The binder covers a patch of thiol reductase thioredoxin made mostly of loops, flanked by helices. The patch offers exposed backbone, a tyrosine ring, a short stretch of leucine and polar residues along one helix, and several charged side chains.

Target sequence: MNQFLEDIKDLEVTTVARAQEALDNKETATFFIGRKTCPYCRKFAGTLAVVVAETKAHIYFINSEEPSQLNELQEFRSRYGIPTVPGFVHVADGQIDVRCDSSMSAQEIKEFAGL

Starting binder, a 90-residue minibinder: GPPPPGESPAERERRARRRRREEFQAYALTFRVRALAALDRGEPVDRIFDEFAELTKGLPDPEYQDKTRQIEEHRRSGSRESLRRALLAF

In silico complex, binder last:
Amino acid sequence: MNQFLEDIKDLEVTTVARAQEALDNKETATFFIGRKTCPYCRKFAGTLAVVVAETKAHIYFINSEEPSQLNELQEFRSRYGIPTVPGFVHVADGQIDVRCDSSMSAQEIKEFAGL
Amino acid sequence: GPPPPGESPAERERRARRRRREEFQAYALTFRVRALAALDRGEPVDRIFDEFAELTKGLPDPEYQDKTRQIEEHRRSGSRESLRRALLAF
Repeated sequence: MNQFLEDIKDLEVTTVARAQEALDNKETATFFIGRKTCPYCRKFAGTLAVVVAETKAHIYFINSEEPSQLNELQEFRSRYGIPTVPGFVHVADGQIDVRCDSSMSAQEIKEFAGL
Repeated sequence: GPPPPGESPAERERRARRRRREEFQAYALTFRVRALAALDRGEPVDRIFDEFAELTKGLPDPEYQDKTRQIEEHRRSGSRESLRRALLAF
């Protein structure tokens, strides 16, 4: 069984364009940027899954190794300061917050995402 | 900045670790952007990598040491294309 796929099963898979749209339209939204081939993304996904199960939060997943998105994602990551994966991104009221820390606790994830 | 009053040893270590990670991330952003741009222009990346290694050698974190080692392996023994993909995946 692929534990990463199980841990992200309740996230909405999306694209960089959705994240840019949410920011531009002043939506409230939260995005996990990562890939299953990264052990640190797998660690983060496990903690995030606990939060999603507990809170039922709607959180997006952007696959950072999706071939059709590589250049667009790089431009987004450069523009908004996302130097490593896992990247955790919260947008609200035209503001964007980024935290790239695989070791965020469930409590820290909830606080960051306004849950 | 100074530590908060009443901070436990565990809280102090957690805060210090977070600051080291933030510092690495600031260097990593500059490094990644510069290296990808140089690759796209067909330019050498060696100086960019040397600067990054020097800036981060004092920031011990097993995750970041692992990521850095993997990128260096691609530079040393991979193609420019494999290095570019590794930087995109960073």

Helix 1 of the binder runs past the target's Asp101, Pro83 and Gln74. Helix 3 meets the target's Tyr40, while helix 4 and the tail reach its Leu70, Arg35 and Val85. Every structure and effect described here comes from computation, not measurement. Mutations always refer to the binder, and each round builds on, and is compared with, the best design so far.

## Round 1

What does Val33His/Glu63Val/Asp66Trp/Ala89Glu do?

Result: Predicted affinity falls steeply, and no reliable complex emerges. The binder's Glu63 and Asp66 had hydrogen bonded to the target's Ser102 and Tyr40, respectively. Their replacements cannot accept such bonds, though no single mutation can be blamed.

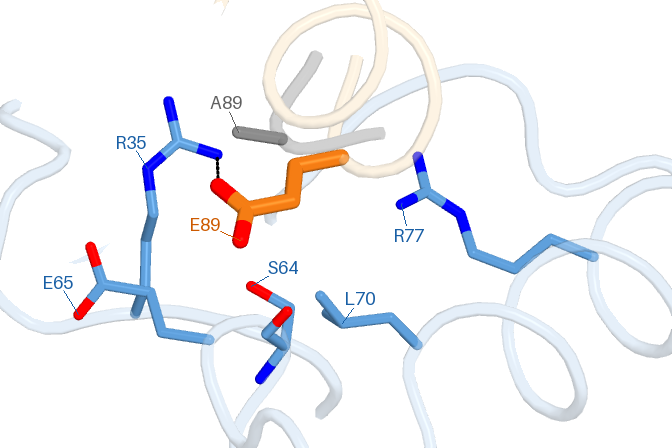
Ala89Glu near the target's Arg35 and Glu65, with the old side chain gray, the new one orange and target residues blue. Dashes in these pictures mark polar contacts in a single prediction; the description keeps to bonds found in a majority of the models.

## Round 2

How does Arg17Ala fare?

Result: It is expected to hurt badly. Neither side chain touches the target consistently, although the binder's Gln25 stops resting against the target's Cys100. The contacts do not explain so large a drop.

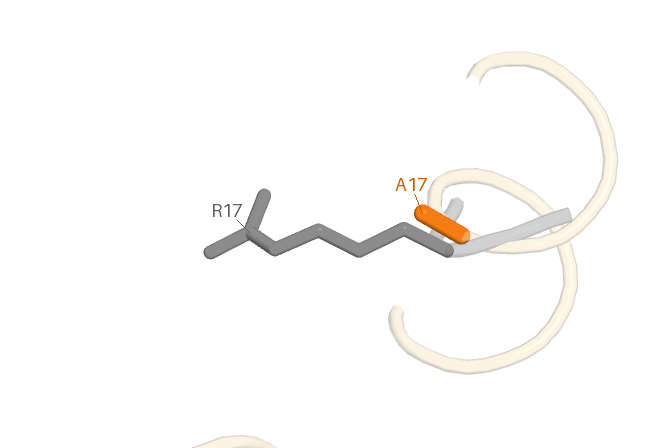
Arg17Ala, with no target residue close enough to draw.

## Round 3

What happens with Arg84Leu in helix 4?

Result: Predicted affinity falls sharply. Leucine trades a hydrogen bond to the target's Asn71 for nonpolar contact with its Leu70. Elsewhere, the binder's Gln70 gains a hydrogen bond to the target's Arg35, while the binder's Arg32 loses one to Gln74. The lost bonds may outweigh the gains.

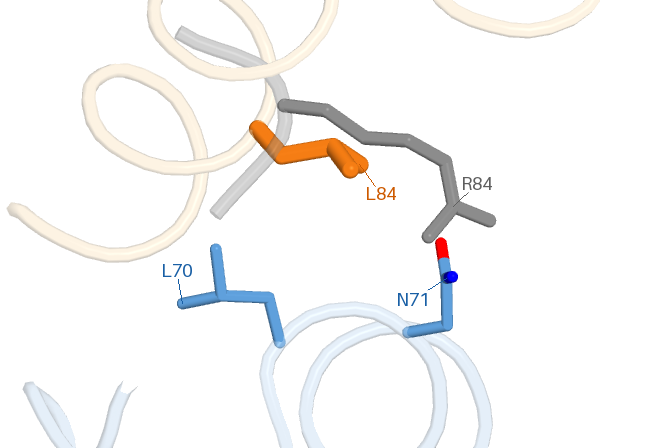
Arg84Leu beside the target's Leu70 and Asn71.

## Round 4

How about Leu29Phe/Glu63Ser/Tyr64Glu/Leu88Phe?

Result: A large loss of affinity is predicted, and the binder's placement becomes uncertain. Its Leu29 had sat against the target's Gly81 and Pro83, and its Leu88 against Leu70 and Gln74. Larger rings might crowd these spots, but the other mutations could also be responsible.

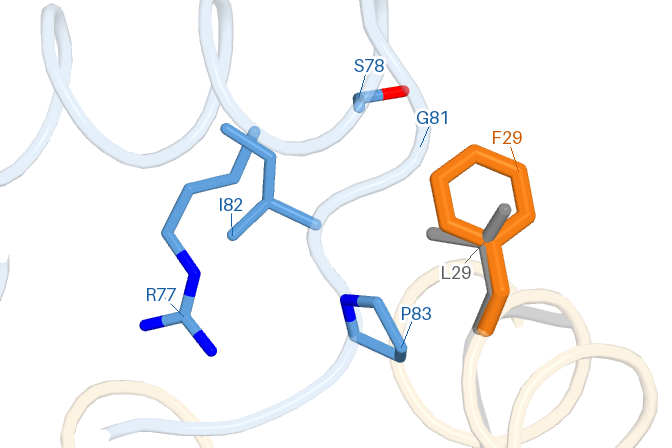
Leu29Phe near the target's Gly81 and Pro83.

## Round 5

What comes of Arg17Gln/Arg21Lys/Gln25Phe/Arg32Leu, all in helix 1?

Result: The set is expected to hurt severely. The binder docks differently, with its Leu32 against the target's Leu5. Gone are the salt bridge from position 21 to the target's Asp101 and the hydrogen bonds from 25 and 32 to its Cys100 backbone and Gln74. Together, these may have held the helix in place.

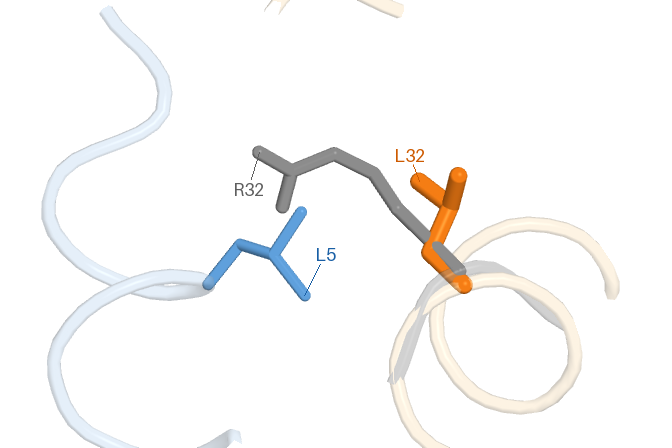
Arg32Leu with the target's Leu5, the old binder overlaid on the new pose.

## Round 6

What is the effect of Arg32Gly/Val33Ile/Asp66Leu/Arg84Lys?

Result: Predicted affinity falls a long way. The binder again relocates, its Ile33 meeting the target's Leu5, Ile8 and Val13, and its Lys84 pairing with Glu6. These contacts apparently cannot replace the original interface, including hydrogen bonds to the target's Gln74, Tyr40 and Asn71.

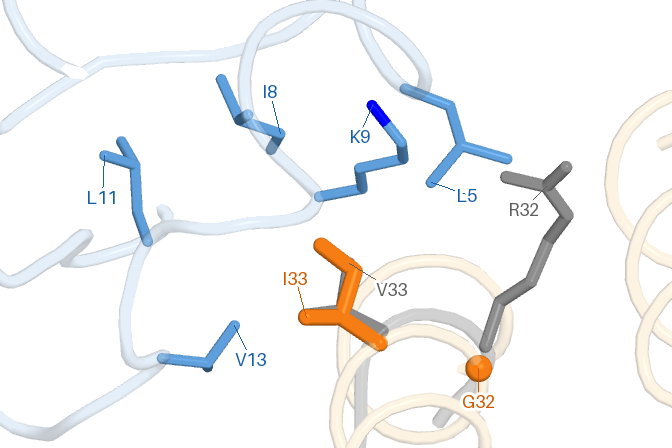
Val33Ile and Arg32Gly with the target's Leu5, Ile8 and Val13, the old binder overlaid on the new pose.

## Round 7

What does Ala89Leu do at the end of helix 4?

Result: Predicted affinity rises, and this becomes the best design so far. Leucine keeps alanine's backbone hydrogen bond and contact with the target's Arg35, and also reaches its Glu65. Charged side chains have nonpolar stems, which leucine probably covers better. The binder's Lys67 also no longer sits near the target's like-charged Arg35.

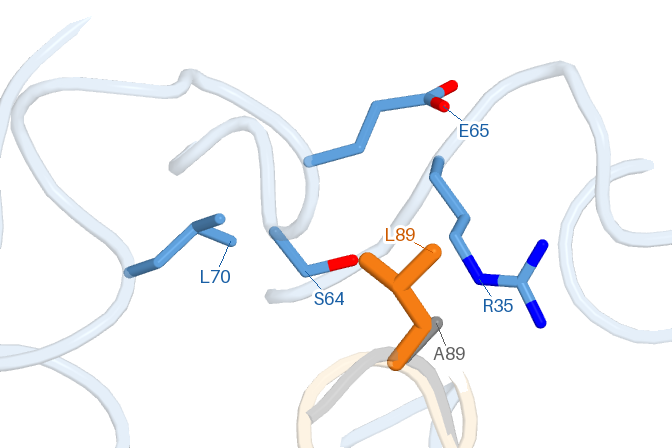
Ala89Leu near the target's Arg35 and Glu65.

## Round 8

With Leu89 in place, how does Gln25Ser/Arg32Lys/Leu36Ser/Phe90Arg fare?

Result: It is expected to hurt greatly, and no dependable pose is found. The serines shorten side chains that touched the target's Pro83 and Gln74, while Arg90 could bring positive charge near the target's Arg77. Any of these might contribute.

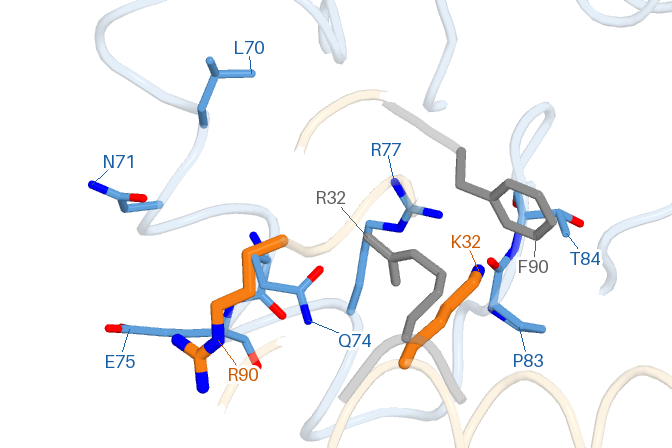
Phe90Arg and Arg32Lys overlaid on the earlier pose, near the target's Gln74, Arg77 and Thr84.

## Round 9

What happens with Phe90Met at the binder's tip?

Result: Predicted affinity holds steady, so Phe90 stays. Methionine still lies against the target's Thr84, and its backbone still hydrogen bonds to Arg77 and the Val85 backbone. The aromatic ring seems dispensable when another sizeable nonpolar group replaces it.

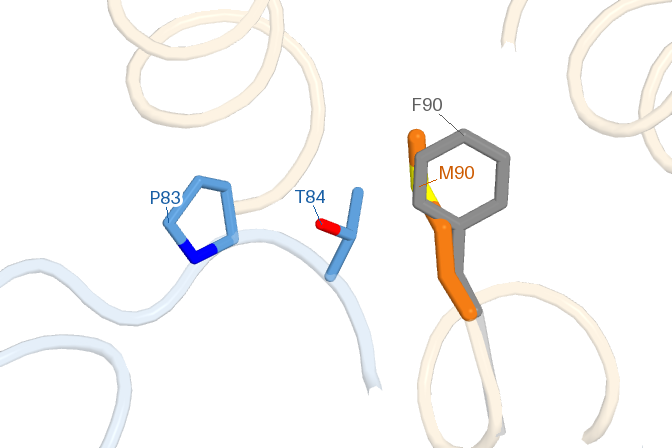
Phe90Met beside the target's Pro83 and Thr84.

## Round 10

What about Leu29Gln/Leu55Glu/Lys67Phe/Ser82Ala?

Result: Predicted affinity falls heavily, and the binder changes pose. Position 29 leaves the target's Gly81 and Pro83. Position 67 gives up the target's Tyr40 and a hydrogen bond to the Val85 backbone, touching Thr84 instead. Positions 55 and 82 make no lasting target contact, though a charge at 55 could disturb the binder's fold.

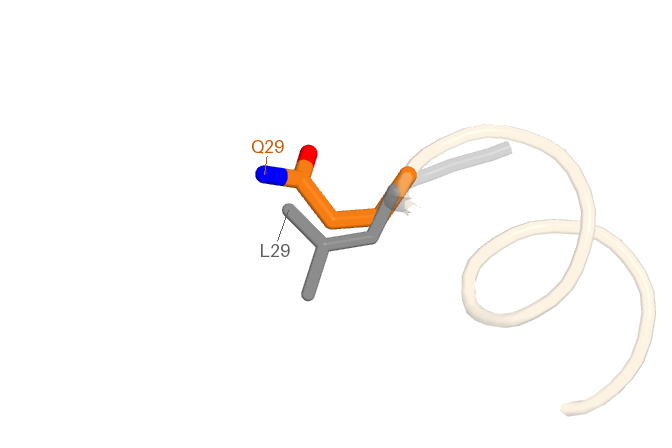
Leu29Gln, the old binder overlaid on the new pose, with no target residue close enough to draw.

## Round 11

How does Glu63Ile/Lys67Arg/Arg84Ala/Arg85Phe turn out?

Result: The combination is expected to hurt a great deal, and the complex cannot be modelled with confidence. It removes the binder side chains that hydrogen bonded to the target's Ser102 and Asn71, a plausible but untested cause.

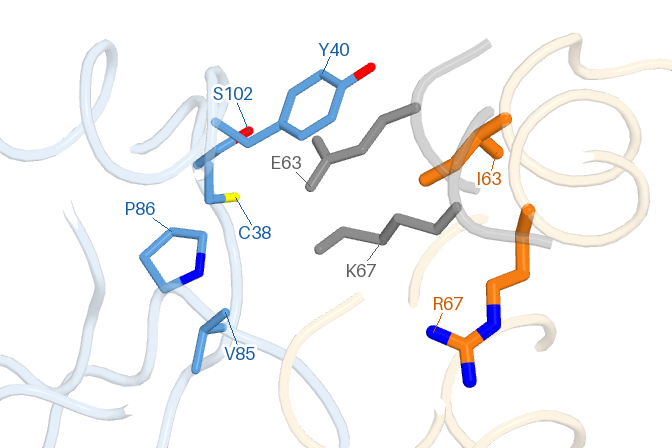
Lys67Arg and Glu63Ile overlaid on the earlier pose, near the target's Tyr40, Val85 and Ser102.

## Round 12

What is the effect of Gln25Asn/Leu29Gln/Lys67Arg/Arg85Tyr?

Result: Predicted affinity rises, and all four mutations carry forward. The binder's Asn25 keeps the hydrogen bond to the target's Cys100 backbone, and Gln29 adds one to the Ser78 backbone while losing Pro83. The binder's Arg67 retains its hold on the target's Tyr40 and Val85 and adds contact with Thr84. Its Tyr85 settles against the target's Leu70, which arginine only grazed.

The credit cannot be divided. Still, Leu29Gln and Lys67Arg each appeared in an earlier losing set, so a group's outcome is no verdict on each member.

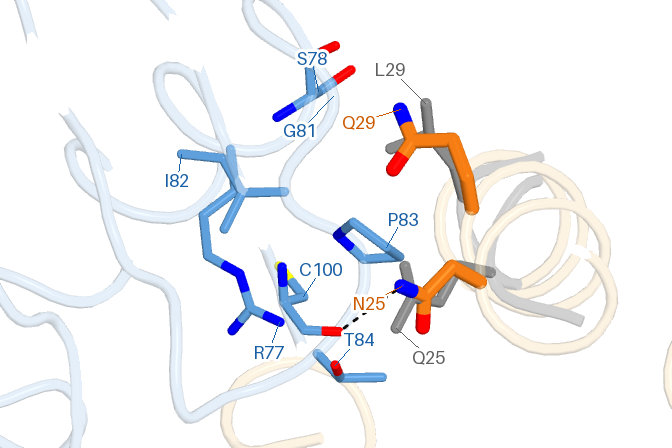
Leu29Gln and Gln25Asn near the target's Ser78, Gly81, Pro83 and Cys100.

## Round 13

What does Gln29His change?

Result: Predicted affinity barely moves, and Gln29 remains. Histidine drops the hydrogen bond to the target's Ser78 backbone and leans on Ser78 and Pro83 instead. Close contact may substitute for the bond here.

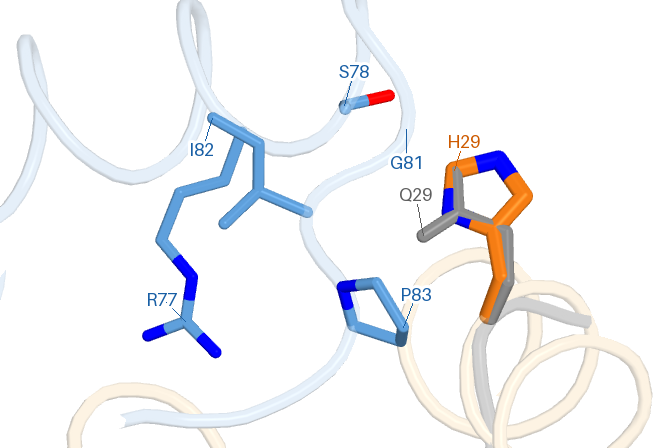
Gln29His near the target's Ser78, Gly81 and Pro83.

## Round 14

What comes of Arg21Val/Gln29Asn/Thr30Val/Phe90Met?

Result: The set is expected neither to help nor to hurt, and is not kept. Valine loses arginine's bonds to the target's Asp101 and Ser102, but the binder's Arg17 now pairs with Asp101 and hydrogen bonds to Ser103, possibly compensating. The binder's Asn29 touches the target's Pro83, Met90 keeps its backbone bonds, and Val30 stays off the interface.

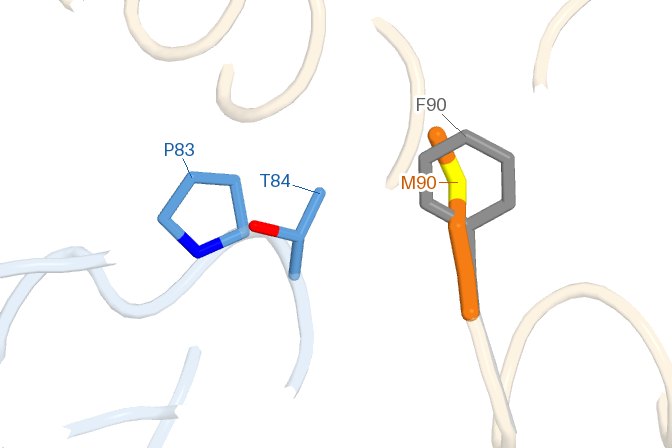
Phe90Met with the target's Pro83 and Thr84.

## Round 15

How does the charge reversal Arg18Asp fare?

Result: Predicted affinity is essentially unchanged, so Arg18 stays. Arginine sat against the target's positive Arg99, while aspartate lies near its negative Asp101. One repulsion seems to replace another.

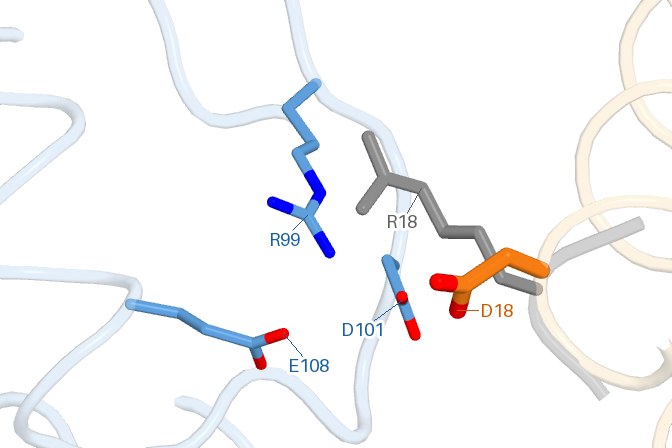
Arg18Asp near the target's Arg99 and Asp101.

## Round 16

What happens with Arg67Phe in helix 3?

Result: Predicted affinity falls. The ring still touches the target's Tyr40 but loses Thr84, and it cannot donate the hydrogen bond that lysine and arginine both gave the Val85 backbone. That likely matters, although the binder's Arg21 also loses its bonds to the target's Asp101 and Ser102.

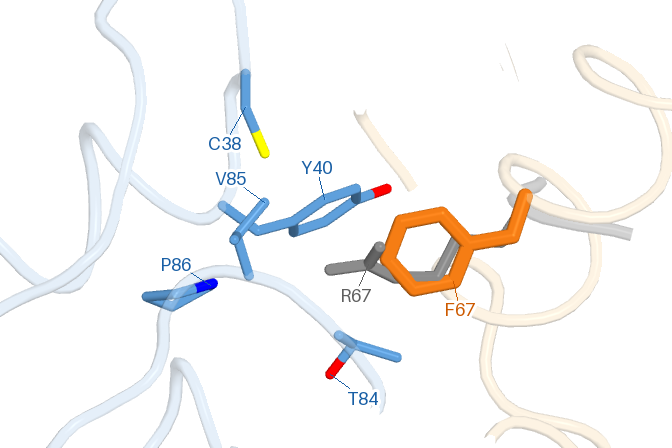
Arg67Phe near the target's Tyr40, Thr84 and Val85.

## Round 17

What does Glu63Phe do?

Result: It is expected to hurt substantially. Phenylalanine keeps contact with the target's Tyr40 but cannot hydrogen bond to Ser102. The binder's Arg67 also leaves the target's Thr84 and sits near the like-charged Arg35. Glutamate may both anchor helix 3 and offset nearby positive charge, consistent with the losses in every set that replaced it.

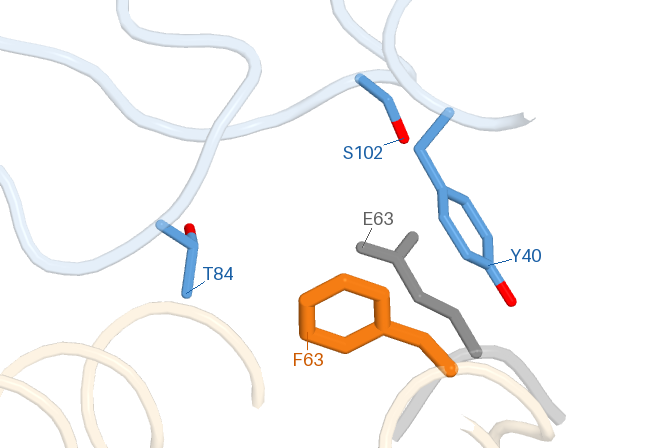
Glu63Phe near the target's Tyr40 and Ser102.

## Round 18

How does Arg21Val fare alone?

Result: Predicted affinity stays level, and Arg21 is retained. Valine still touches the target's Asp101, and the binder's Arg17 again takes over the salt bridge. A turn apart on the helix, the two positions appear able to do the same job.

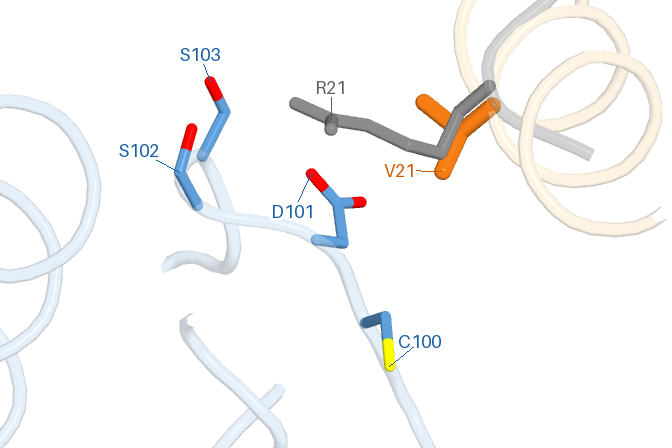
Arg21Val near the target's Asp101 and Ser102.

## Round 19

What is the effect of Leu88Asp in helix 4?

Result: Predicted affinity falls dramatically. Aspartate gains a hydrogen bond to the target's Gln74, but leucine's backbone bond to Arg77 disappears. The binder's Arg32 also loses its bond to Gln74, and its Arg67 slips off the target's Tyr40. Partly burying a charge probably costs more than the new bond repays.

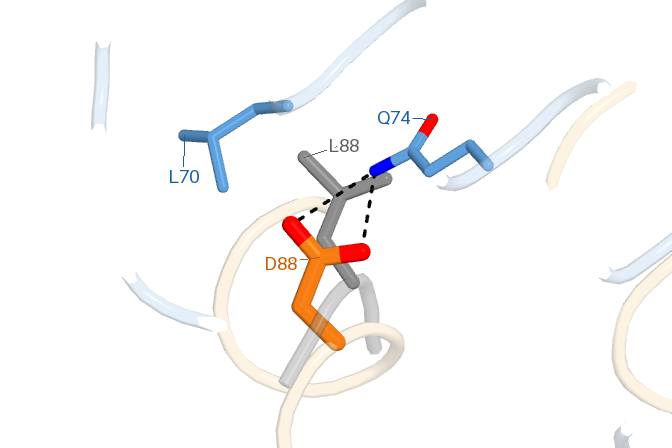
Leu88Asp beside the target's Leu70 and Gln74.

## What this target wants

The best design overall comes from round 12 and carries Gln25Asn/Leu29Gln/Lys67Arg/Arg85Tyr/Ala89Leu. Its interface is modelled with confidence, and its predicted affinity exceeds that of the start.

Final sequence: GPPPPGESPAERERRARRRRREEFNAYAQTFRVRALAALDRGEPVDRIFDEFAELTKGLPDPEYQDRTRQIEEHRRSGSRESLRYALLLF

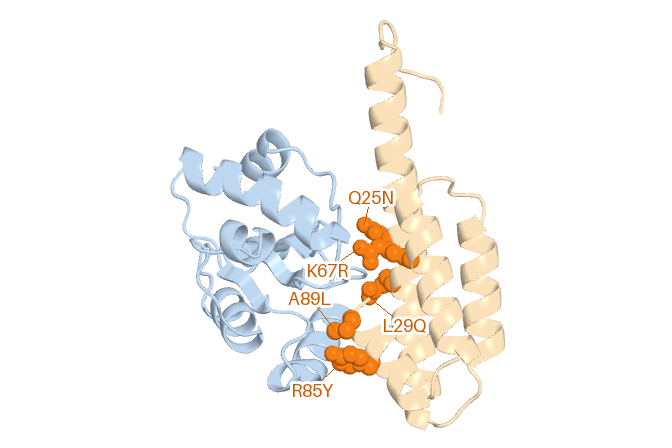
The final complex, target pale blue and binder pale orange, with side chains that differ from the start as orange spheres.

In helix 3 of the binder, the predictions favor polar side chains around the target's Tyr40: glutamate at 63 to reach Ser102, and a long hydrogen bond donor at 67 to reach the Val85 backbone.

At the binder's C-terminal end, they favor nonpolar bulk: leucine at 88 and 89, and phenylalanine or methionine at 90, with the backbone bonding to the target's Arg35, Arg77 and Val85. Tyrosine at 85 fits against the target's Leu70, though it was never tested alone.

Helix 1 allows more choice. The best design uses asparagine at 25 to bond to the target's Cys100 backbone and arginine at 32 to reach its Gln74. Position 29 takes glutamine or histidine, and an arginine at either 17 or 21 can pair with the target's Asp101.

The predictions argue against phenylalanine at 63 or 67, aspartate at 88, leucine at 84 and alanine at 17. Above all, they discourage stripping several polar contacts from the original interface at once, which repeatedly left the modelled binder displaced or unsettled.